Scientist: Our target is a bacterial gamma-butyrobetaine hydroxylase-like N-terminal domain-containing protein. The site is a patch of strands and adjoining loops, and the binder is an antibody Fv.

Target sequence: MTATTPWPTELRLAKDRRTLTVSFEGGESHVLSAEYLRVTSPSAEVQGHSPAERKTVPGKSAVQILAVEPVGNYAVRLSFDDMHSSGIYGWDYLAKLGRERDRIWGEYLAELEAKGLSREPRR

Starting design: VH: QLQLQESGPGLVKPSETLTLTCTVSGGSISNSFERWVWIRQPPGKGLEWIGHIFYSGNAIYNPSLKSRVTVSVDTSKNQFSLKLNSVAATDTALYYCARYTFIFDDDDSTIWGQGTLVTVSS VL: QSALTQPASVSGSPGQSITISCTGTSSDILKKSYVSWYQQHPGKAPELMIYKDSKRPSGVSDRFSGSKSGNTASLTISGLQAEDEADYYCSSDPLFRPSVFGGGTKLTVL

Backbone model:
Amino acid sequence: MTATTPWPTELRLAKDRRTLTVSFEGGESHVLSAEYLRVTSPSAEVQGHSPAERKTVPGKSAVQILAVEPVGNYAVRLSFDDMHSSGIYGWDYLAKLGRERDRIWGEYLAELEAKGLSREPRR
Amino acid sequence: QLQLQESGPGLVKPSETLTLTCTVSGGSISNSFERWVWIRQPPGKGLEWIGHIFYSGNAIYNPSLKSRVTVSVDTSKNQFSLKLNSVAATDTALYYCARYTFIFDDDDSTIWGQGTLVTVSS
Amino acid sequence: QSALTQPASVSGSPGQSITISCTGTSSDILKKSYVSWYQQHPGKAPELMIYKDSKRPSGVSDRFSGSKSGNTASLTISGLQAEDEADYYCSSDPLFRPSVFGGGTKLTVL
């Protein structure tokens, strides 16, 4: 496959709203948790305006996706039940999140541990 | 349960604008994952996809009709609409509205209206 | 012109099997999208028979099967019956790109 932007063939939100499956032309498919999508949100609230400003977002193990809304032909906006709705996920980014899930998730867990933070929401 | 009903004029003069409305009952236009669709079929001919819209207002159109067509949604009236500008005799067709729901379910629940005939004639 | 090509007509005898083809005019259109199949009896709205290439909705007879290989999709109807006489359409319904119907195939049961 060339390095062109993949086109999605299916977006499937699980009935419990905790998993989004993204499938692409050519048969590539990824099962992405709502937590993973939330903590990797491409919004400036998470990524900042430079890599040094990126935030480690704790407490999202129970988060749910409330809405999946198209943005033109190139992305979706995801809205979460913690009121976060500013992330616009391009097809390239969703594919990256799927392809590199183990590395990105592992780095997130290491960051939580180093900062004394938890995946668990506050009581 | 969910039902779709097309409404609008049966006769439109050439060069005028055709406006059709699809009224949704037994359910609501509130789910961002559903596609609200317009399809037409000229008498004795095949199906032609016109366009669709998400409840957010994002719409996608048949490239051959794109310059003349607009689809809109009014969630407060639970309706979505088709506007086709500058009609000609070739726009005479049975017009269907439909709902496609592939994003949540493995079992397709595609629902079609009964269709409404629109004749373009002077 | 439609981006999906179907034969204009096919025919078969009761009890036989028939296959209706649907081929993308560009070499990979159906490699990149799911295919649906619709049945339309005269005077009625189309009814979904197959979605996601090969799945049947609840209530559709298992005499109807769909398959796809490369850029060609096929609808196969086994054990033909008189009520199978109808028009059949394939469609490609990409989520965020324009959809298209094939030109349709008239099935005659002789």

Colleague: Every structure and binding outcome here is computed, with nothing measured. The site centres on target strand residues Thr9 to Leu13 and Val68 to Pro70. Binder residues carry H: or L: for the heavy or light chain, and target residues have no prefix. Numbering runs sequentially along each chain.

Scientist: What do H:F33G and H:D105S do to the starting design?

Colleague: Predicted affinity increases, and this becomes the parent, the design that further substitutions build on. H:Gly33 gives up the ring's contacts with Leu13 and Val68, while H:Ser105 grazes Arg12 where aspartate grazed Lys15. H:Phe102 gains Leu11 and Pro70, and H:Phe104 moves its packing from Leu13 to Glu10. CDR-H3 seems to reseat along the strand, though neither substitution can be credited alone.

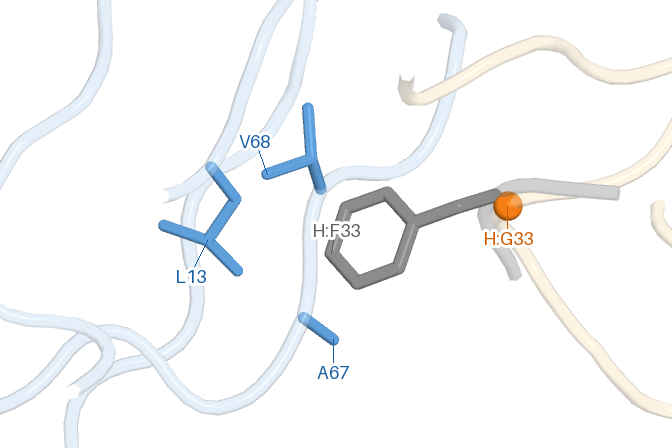
H:F33G beside Leu13, Ala67 and Val68, with the old side chain gray, the new one orange and target residues blue. These views use one predicted model apiece and draw its polar contacts as dashes; some don't hold up in repeat predictions, and the text doesn't count them.

Scientist: What about H:N58F, H:I60V and H:F104P?

Colleague: Predicted affinity decreases sharply, so the parent stays. In the parent, H:Asn58 hydrogen-bonds to Gly72 and Asn73, H:Ile60 brushes Asn73, and the H:Phe104 backbone pairs with those of Leu11 and Leu13. The variant cannot be placed reliably, but proline lacks the amide hydrogen that such pairing uses.

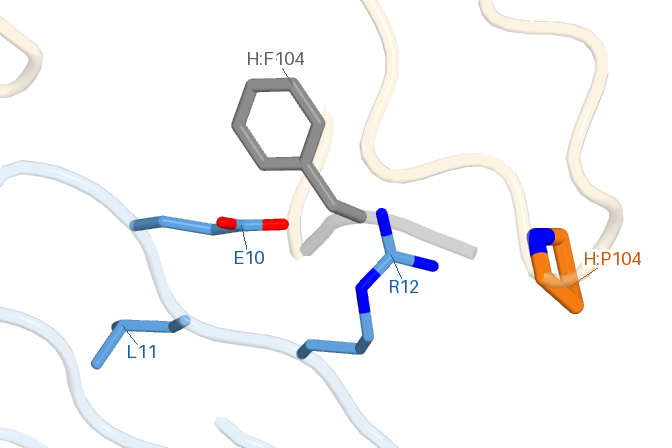
H:F104P overlaid on the parent's pose, near Glu10, Leu11 and Arg12.

Scientist: And just H:N58F with H:F104P?

Colleague: The pair is predicted to be deleterious, though less severely. H:Phe58 rests against Gly72 and Asn73 without hydrogen bonds. H:Pro104 keeps Arg12 but loses Glu10 and the backbone pairing, as its chemistry suggests. The contacts don't explain why adding H:I60V costs so much more.

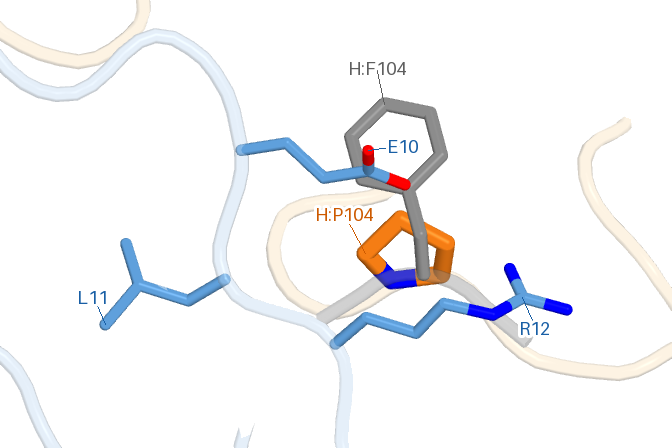
H:F104P with target Glu10, Leu11 and Arg12.

Scientist: How does H:N58G fare alone?

Colleague: It is predicted to be neutral and is not kept. Glycine loses the bonds to Gly72 and Asn73, while H:Ser56 gains one to the Pro70 backbone and H:Ile103 reaches Arg12. The asparagine's contacts therefore look replaceable.

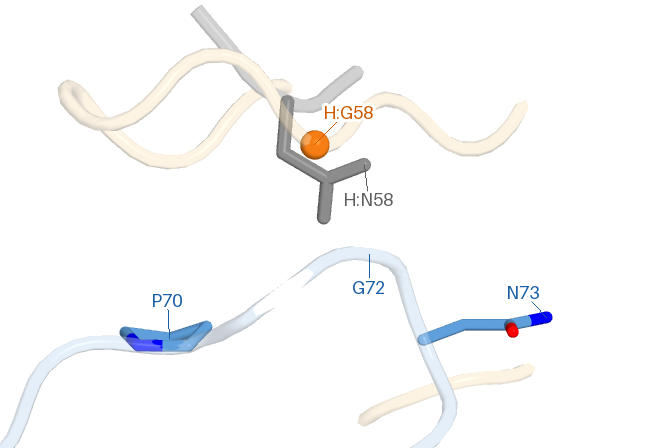
H:N58G near target Pro70, Gly72 and Asn73.

Scientist: What comes of H:I60L, H:T101N and L:R97K?

Colleague: Predicted affinity is essentially unchanged, and the parent stands. H:Leu60 loses a faint touch on Asn73, position H:101 stays off the target, and H:Tyr55 gains a hydrogen bond to Glu69. Like arginine, L:Lys97 lies against Trp7 and forms a salt bridge with Glu25, suggesting that either long cation serves.

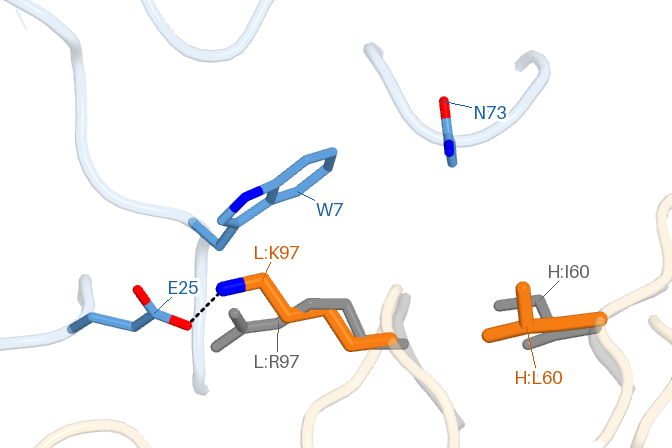
L:R97K and H:I60L with target Trp7, Glu25 and Asn73.

Scientist: What does H:Y55L do?

Colleague: It is predicted to be beneficial and joins the parent. This CDR-H2 tyrosine only skims Glu69, and leucine makes no lasting contact. H:Ser32 also loses its hydrogen bond to the Val68 backbone, so the contacts leave the gain unexplained.

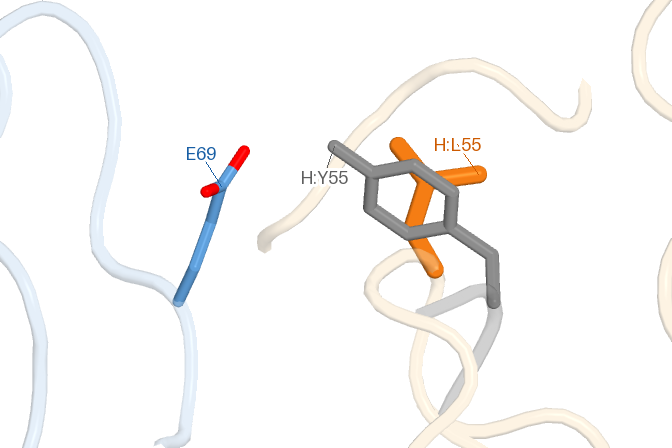
H:Y55L beside target Glu69.

Scientist: How about H:F104W with H:S105D?

Colleague: That design is inferior by the score. H:Trp104 lies against Leu13, losing Glu10, Arg12 and the backbone pairing, while H:Ile103 takes over the backbone bond to Leu13. H:Asp105 trades serine's hydrogen bond to Leu13 for a salt bridge with Arg12, but sits near the negative Glu10. The loop's alignment resembles that of the starting design, which also has H:Asp105, so tryptophan's bulk need not be the cause.

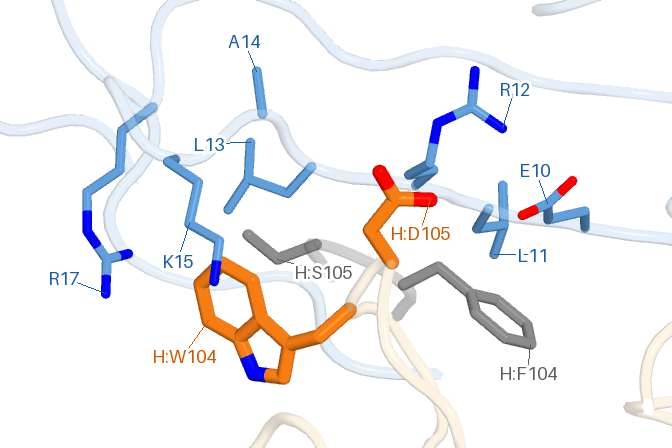
H:F104W and H:S105D along target Glu10 to Lys15, with Arg17.

Scientist: What happens with H:F102I, H:I103Y and L:K32H?

Colleague: Predicted affinity decreases greatly, and no dependable complex emerges. In the parent, H:Phe102 covers Leu11 and Pro70, H:Ile103 nestles among Leu11, Leu13 and Val68, and L:Lys32 meets Glu25. Tyrosine may be too large for that hydrophobic spot, but its effect is not isolated.

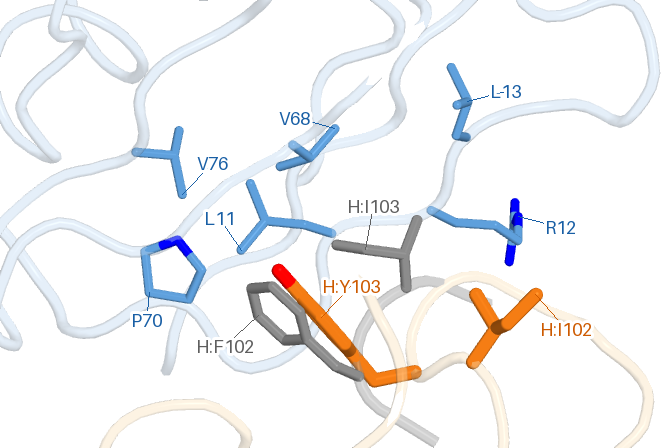
H:I103Y and H:F102I among target Leu11, Leu13, Val68 and Pro70.

Scientist: And H:S32Y with H:I103F?

Colleague: They are predicted to be strongly deleterious, again leaving the binding geometry uncertain. The parent's small H:Ser32 sits lightly by Ala67, Val68 and Glu69. Another large loss with a ring replacing H:Ile103 suggests crowding against Leu11 and Val68, although H:Tyr32 could contribute.

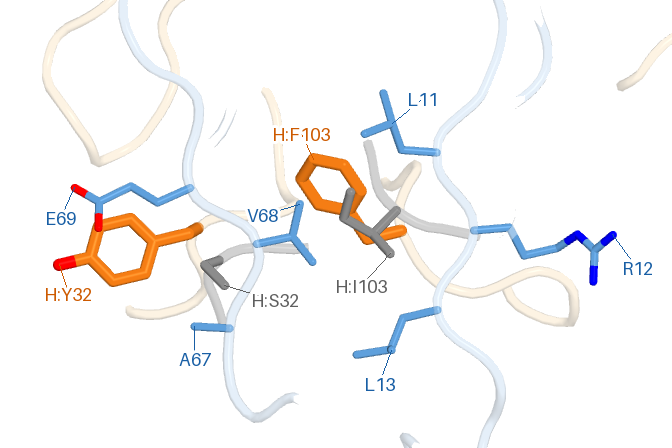
H:I103F and H:S32Y near target Leu11 to Leu13 and Ala67 to Glu69.

Scientist: What about L:K32V by itself?

Colleague: Predicted affinity decreases, so lysine stays. Both side chains touch Glu25 from CDR-L1, and the contacts alone don't separate them. Plausibly a flexible, positive side chain suits that acidic neighbour better than a short, nonpolar one.

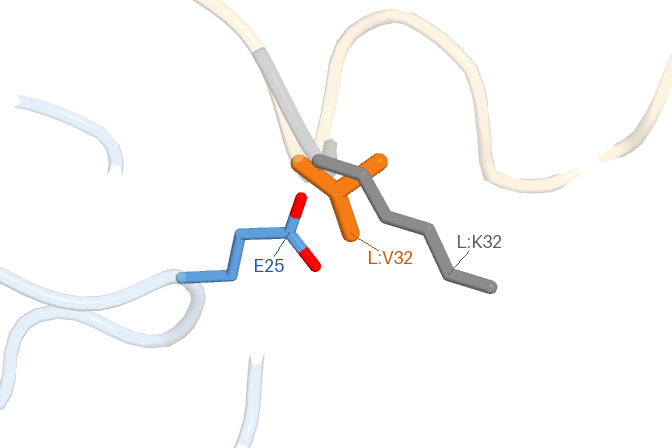
L:K32V next to target Glu25.

Scientist: How do H:N58Y, H:F102M and L:L95V compare with the parent?

Colleague: The design is far inferior by the score, with no trustworthy placement. It alters the H:Asn58 side chain bonded to Gly72, the H:Phe102 ring over Leu11 and Pro70, and L:Leu95 against Thr9. Which change matters most is unclear.

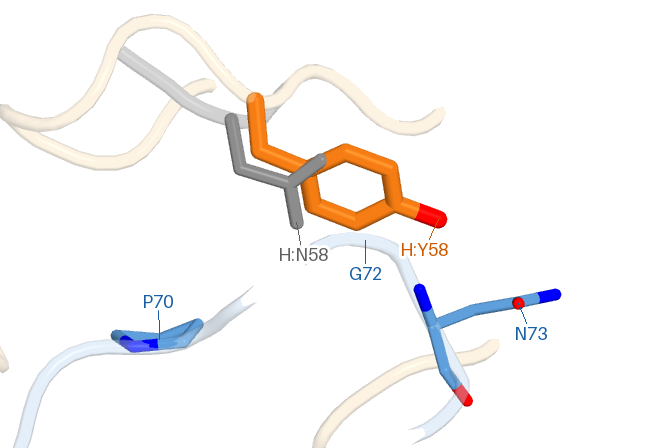
H:N58Y with target Pro70, Gly72 and Asn73.

Scientist: What do H:E34Y, H:F102L and H:F104V give?

Colleague: Predicted affinity increases, and all three enter the parent. H:Val104 keeps the backbone pairing and the contacts with Glu10 and Arg12, so a ring appears unnecessary, and valine's branched shape generally suits strands. H:Leu102 retains Pro70 but releases Leu11, and position H:34 has no stable contact before or after. The H:Asp106 backbone gains a bond to Arg12 and L:Phe96 gains Leu11, while H:Ile103 loses Leu13 and L:Tyr34 loses Glu10. The credit belongs to the combination.

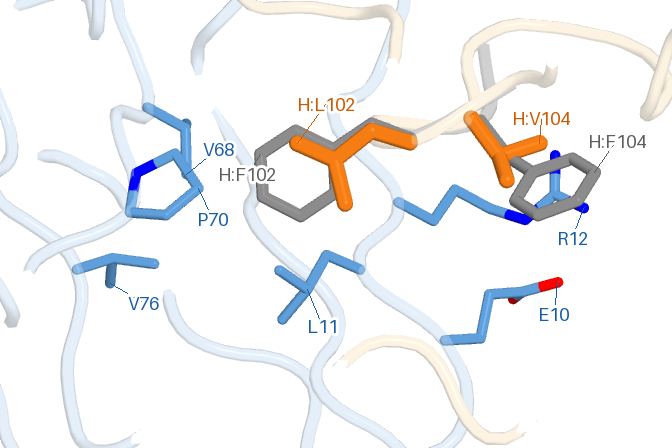
H:F104V and H:F102L near target Glu10 to Arg12, Val68 and Pro70.

Scientist: And H:S32L with L:K32H?

Colleague: Together they are predicted to be neutral, and neither is kept. H:Leu32 leans on Glu69, replacing the Val68 backbone bond that serine makes in this parent. L:His32 settles against Glu25, which lysine here only brushes. This hints that histidine is not the main problem in the design with H:I103Y.

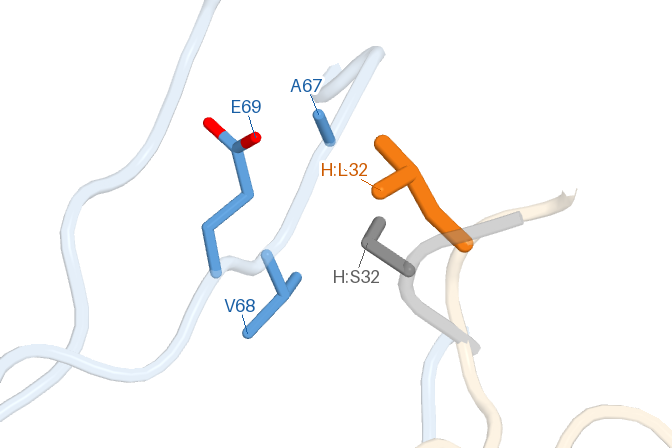
H:S32L beside target Ala67, Val68 and Glu69.

Scientist: What follows from H:N58F, H:L102W and H:S105G?

Colleague: Predicted affinity decreases steeply. H:Trp102 reaches beyond Pro70 to Leu11 and Val76, but L:Phe96 loses Leu11, perhaps through competition for space. H:Phe58 touches Gly72 and Asn73 without asparagine's hydrogen bond. H:Gly105 replaces serine's light contacts with a backbone bond to Arg12, and H:Asp106 loses its own. Wider contact at one position can thus accompany a poorer prediction overall.

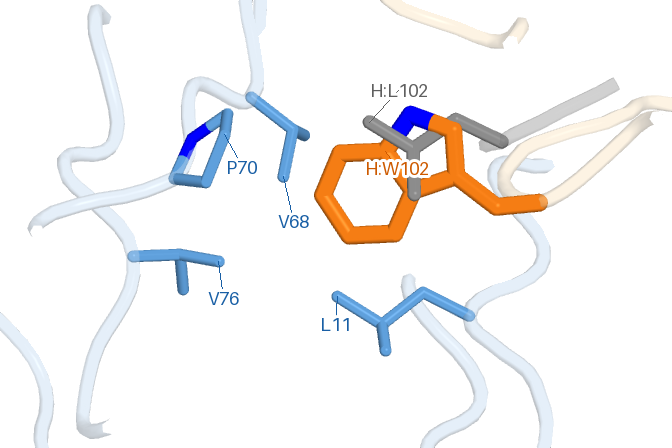
H:L102W among target Leu11, Val68, Pro70 and Val76.

Scientist: How about H:V104Q, H:D106E and L:K52Y?

Colleague: This set is predicted to be deleterious, and the parent remains. H:Gln104 preserves the backbone pairing but loses Glu10. H:Glu106 gives up aspartate's salt bridge with Lys15 and its backbone bond to Arg12. L:Tyr52 still touches Glu10 but cannot form lysine's salt bridge. Lost charge pairing is a plausible cause.

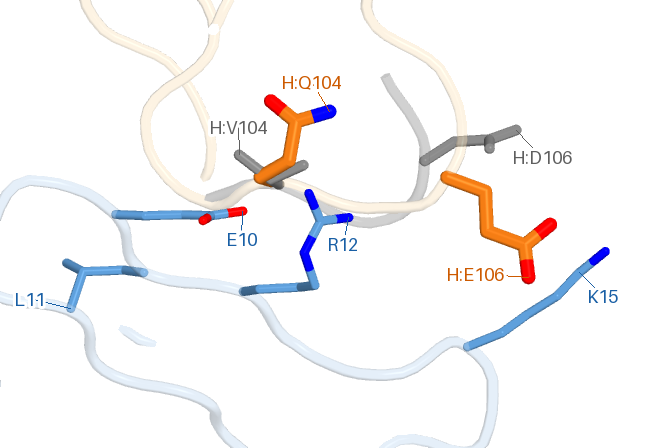
H:V104Q and H:D106E with target Glu10, Leu11, Arg12 and Lys15.

Scientist: What do H:D108Y and L:K52R do?

Colleague: The design is superior by the score and becomes the parent. H:Tyr108 makes no lasting contact, but the substitution removes a negative charge near Glu10. L:Arg52 keeps lysine's salt bridge to Glu10 and its proximity to the positive Arg12, while H:Asp106 loses its backbone bond to Arg12. Reduced repulsion at Glu10 may explain the gain, though neither substitution appears alone.

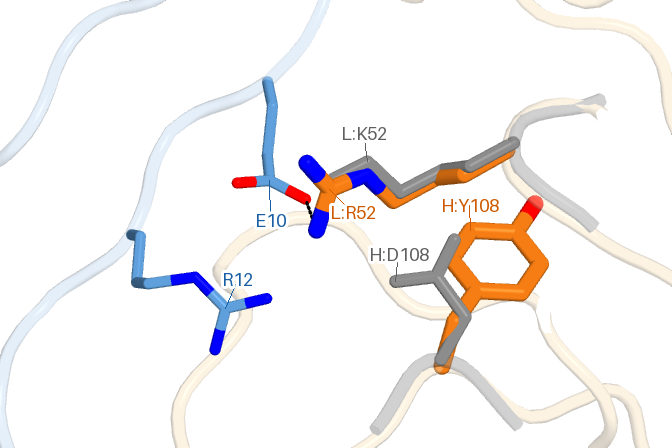
L:K52R and H:D108Y near target Glu10 and Arg12.

Scientist: What about L:R97N?

Colleague: It is predicted to be strongly deleterious, and the variant has no reliable pose. The parent's CDR-L3 arginine lies along Trp7 and pairs with Glu25. Asparagine is shorter and uncharged, and lysine keeps those contacts in an earlier design, so reach and positive charge probably matter.

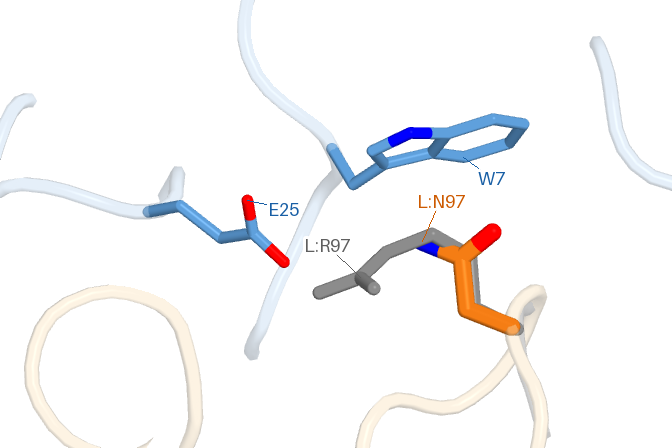
L:R97N overlaid on the parent's pose, beside Trp7 and Glu25.

Scientist: Which design ranks highest overall?

Colleague: The one carrying H:F33G, H:E34Y, H:Y55L, H:F102L, H:F104V, H:D105S, H:D108Y and L:K52R. It is far superior to the start by the score, and its interface is modelled with confidence.

Its sequence: VH: QLQLQESGPGLVKPSETLTLTCTVSGGSISNSGYRWVWIRQPPGKGLEWIGHIFLSGNAIYNPSLKSRVTVSVDTSKNQFSLKLNSVAATDTALYYCARYTLIVSDDYSTIWGQGTLVTVSS VL: QSALTQPASVSGSPGQSITISCTGTSSDILKKSYVSWYQQHPGKAPELMIYRDSKRPSGVSDRFSGSKSGNTASLTISGLQAEDEADYYCSSDPLFRPSVFGGGTKLTVL

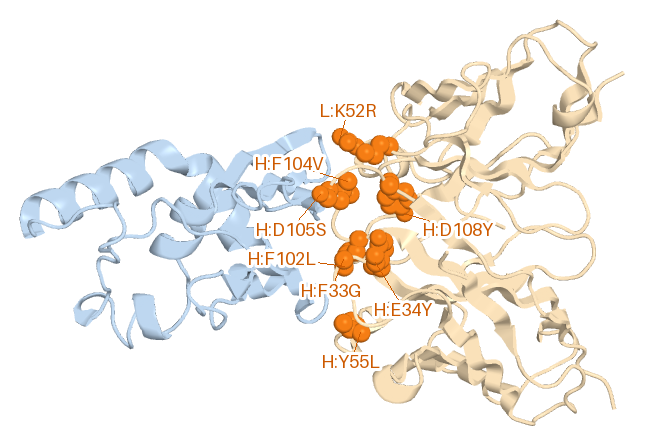
The whole final complex, with the target pale blue, the binder pale orange and side chains that differ from the start as orange spheres.

Scientist: So what does this target want from a binder?

Colleague: The predictions favor a CDR-H3 whose backbone pairs with Leu11 and Leu13 through H:104, where valine serves well. They favor aliphatic H:Leu102 and H:Ile103 against Pro70, Leu11 and Val68, with the rings of H:Phe54 on Pro70 and L:Phe96 among Trp7, Leu11, Pro70 and Trp91. Around this core they favor complementary charges: long cations at L:97 for Glu25 and L:52 for Glu10, aspartate at H:106 for Lys15, and lysine or histidine at L:32.

They argue against asparagine at L:97 and valine at L:32. On the weaker evidence of combined substitutions, they also disfavor proline at H:104, rings at H:103 or H:58, tryptophan at H:102, and aspartates near Glu10 at H:105 or H:108.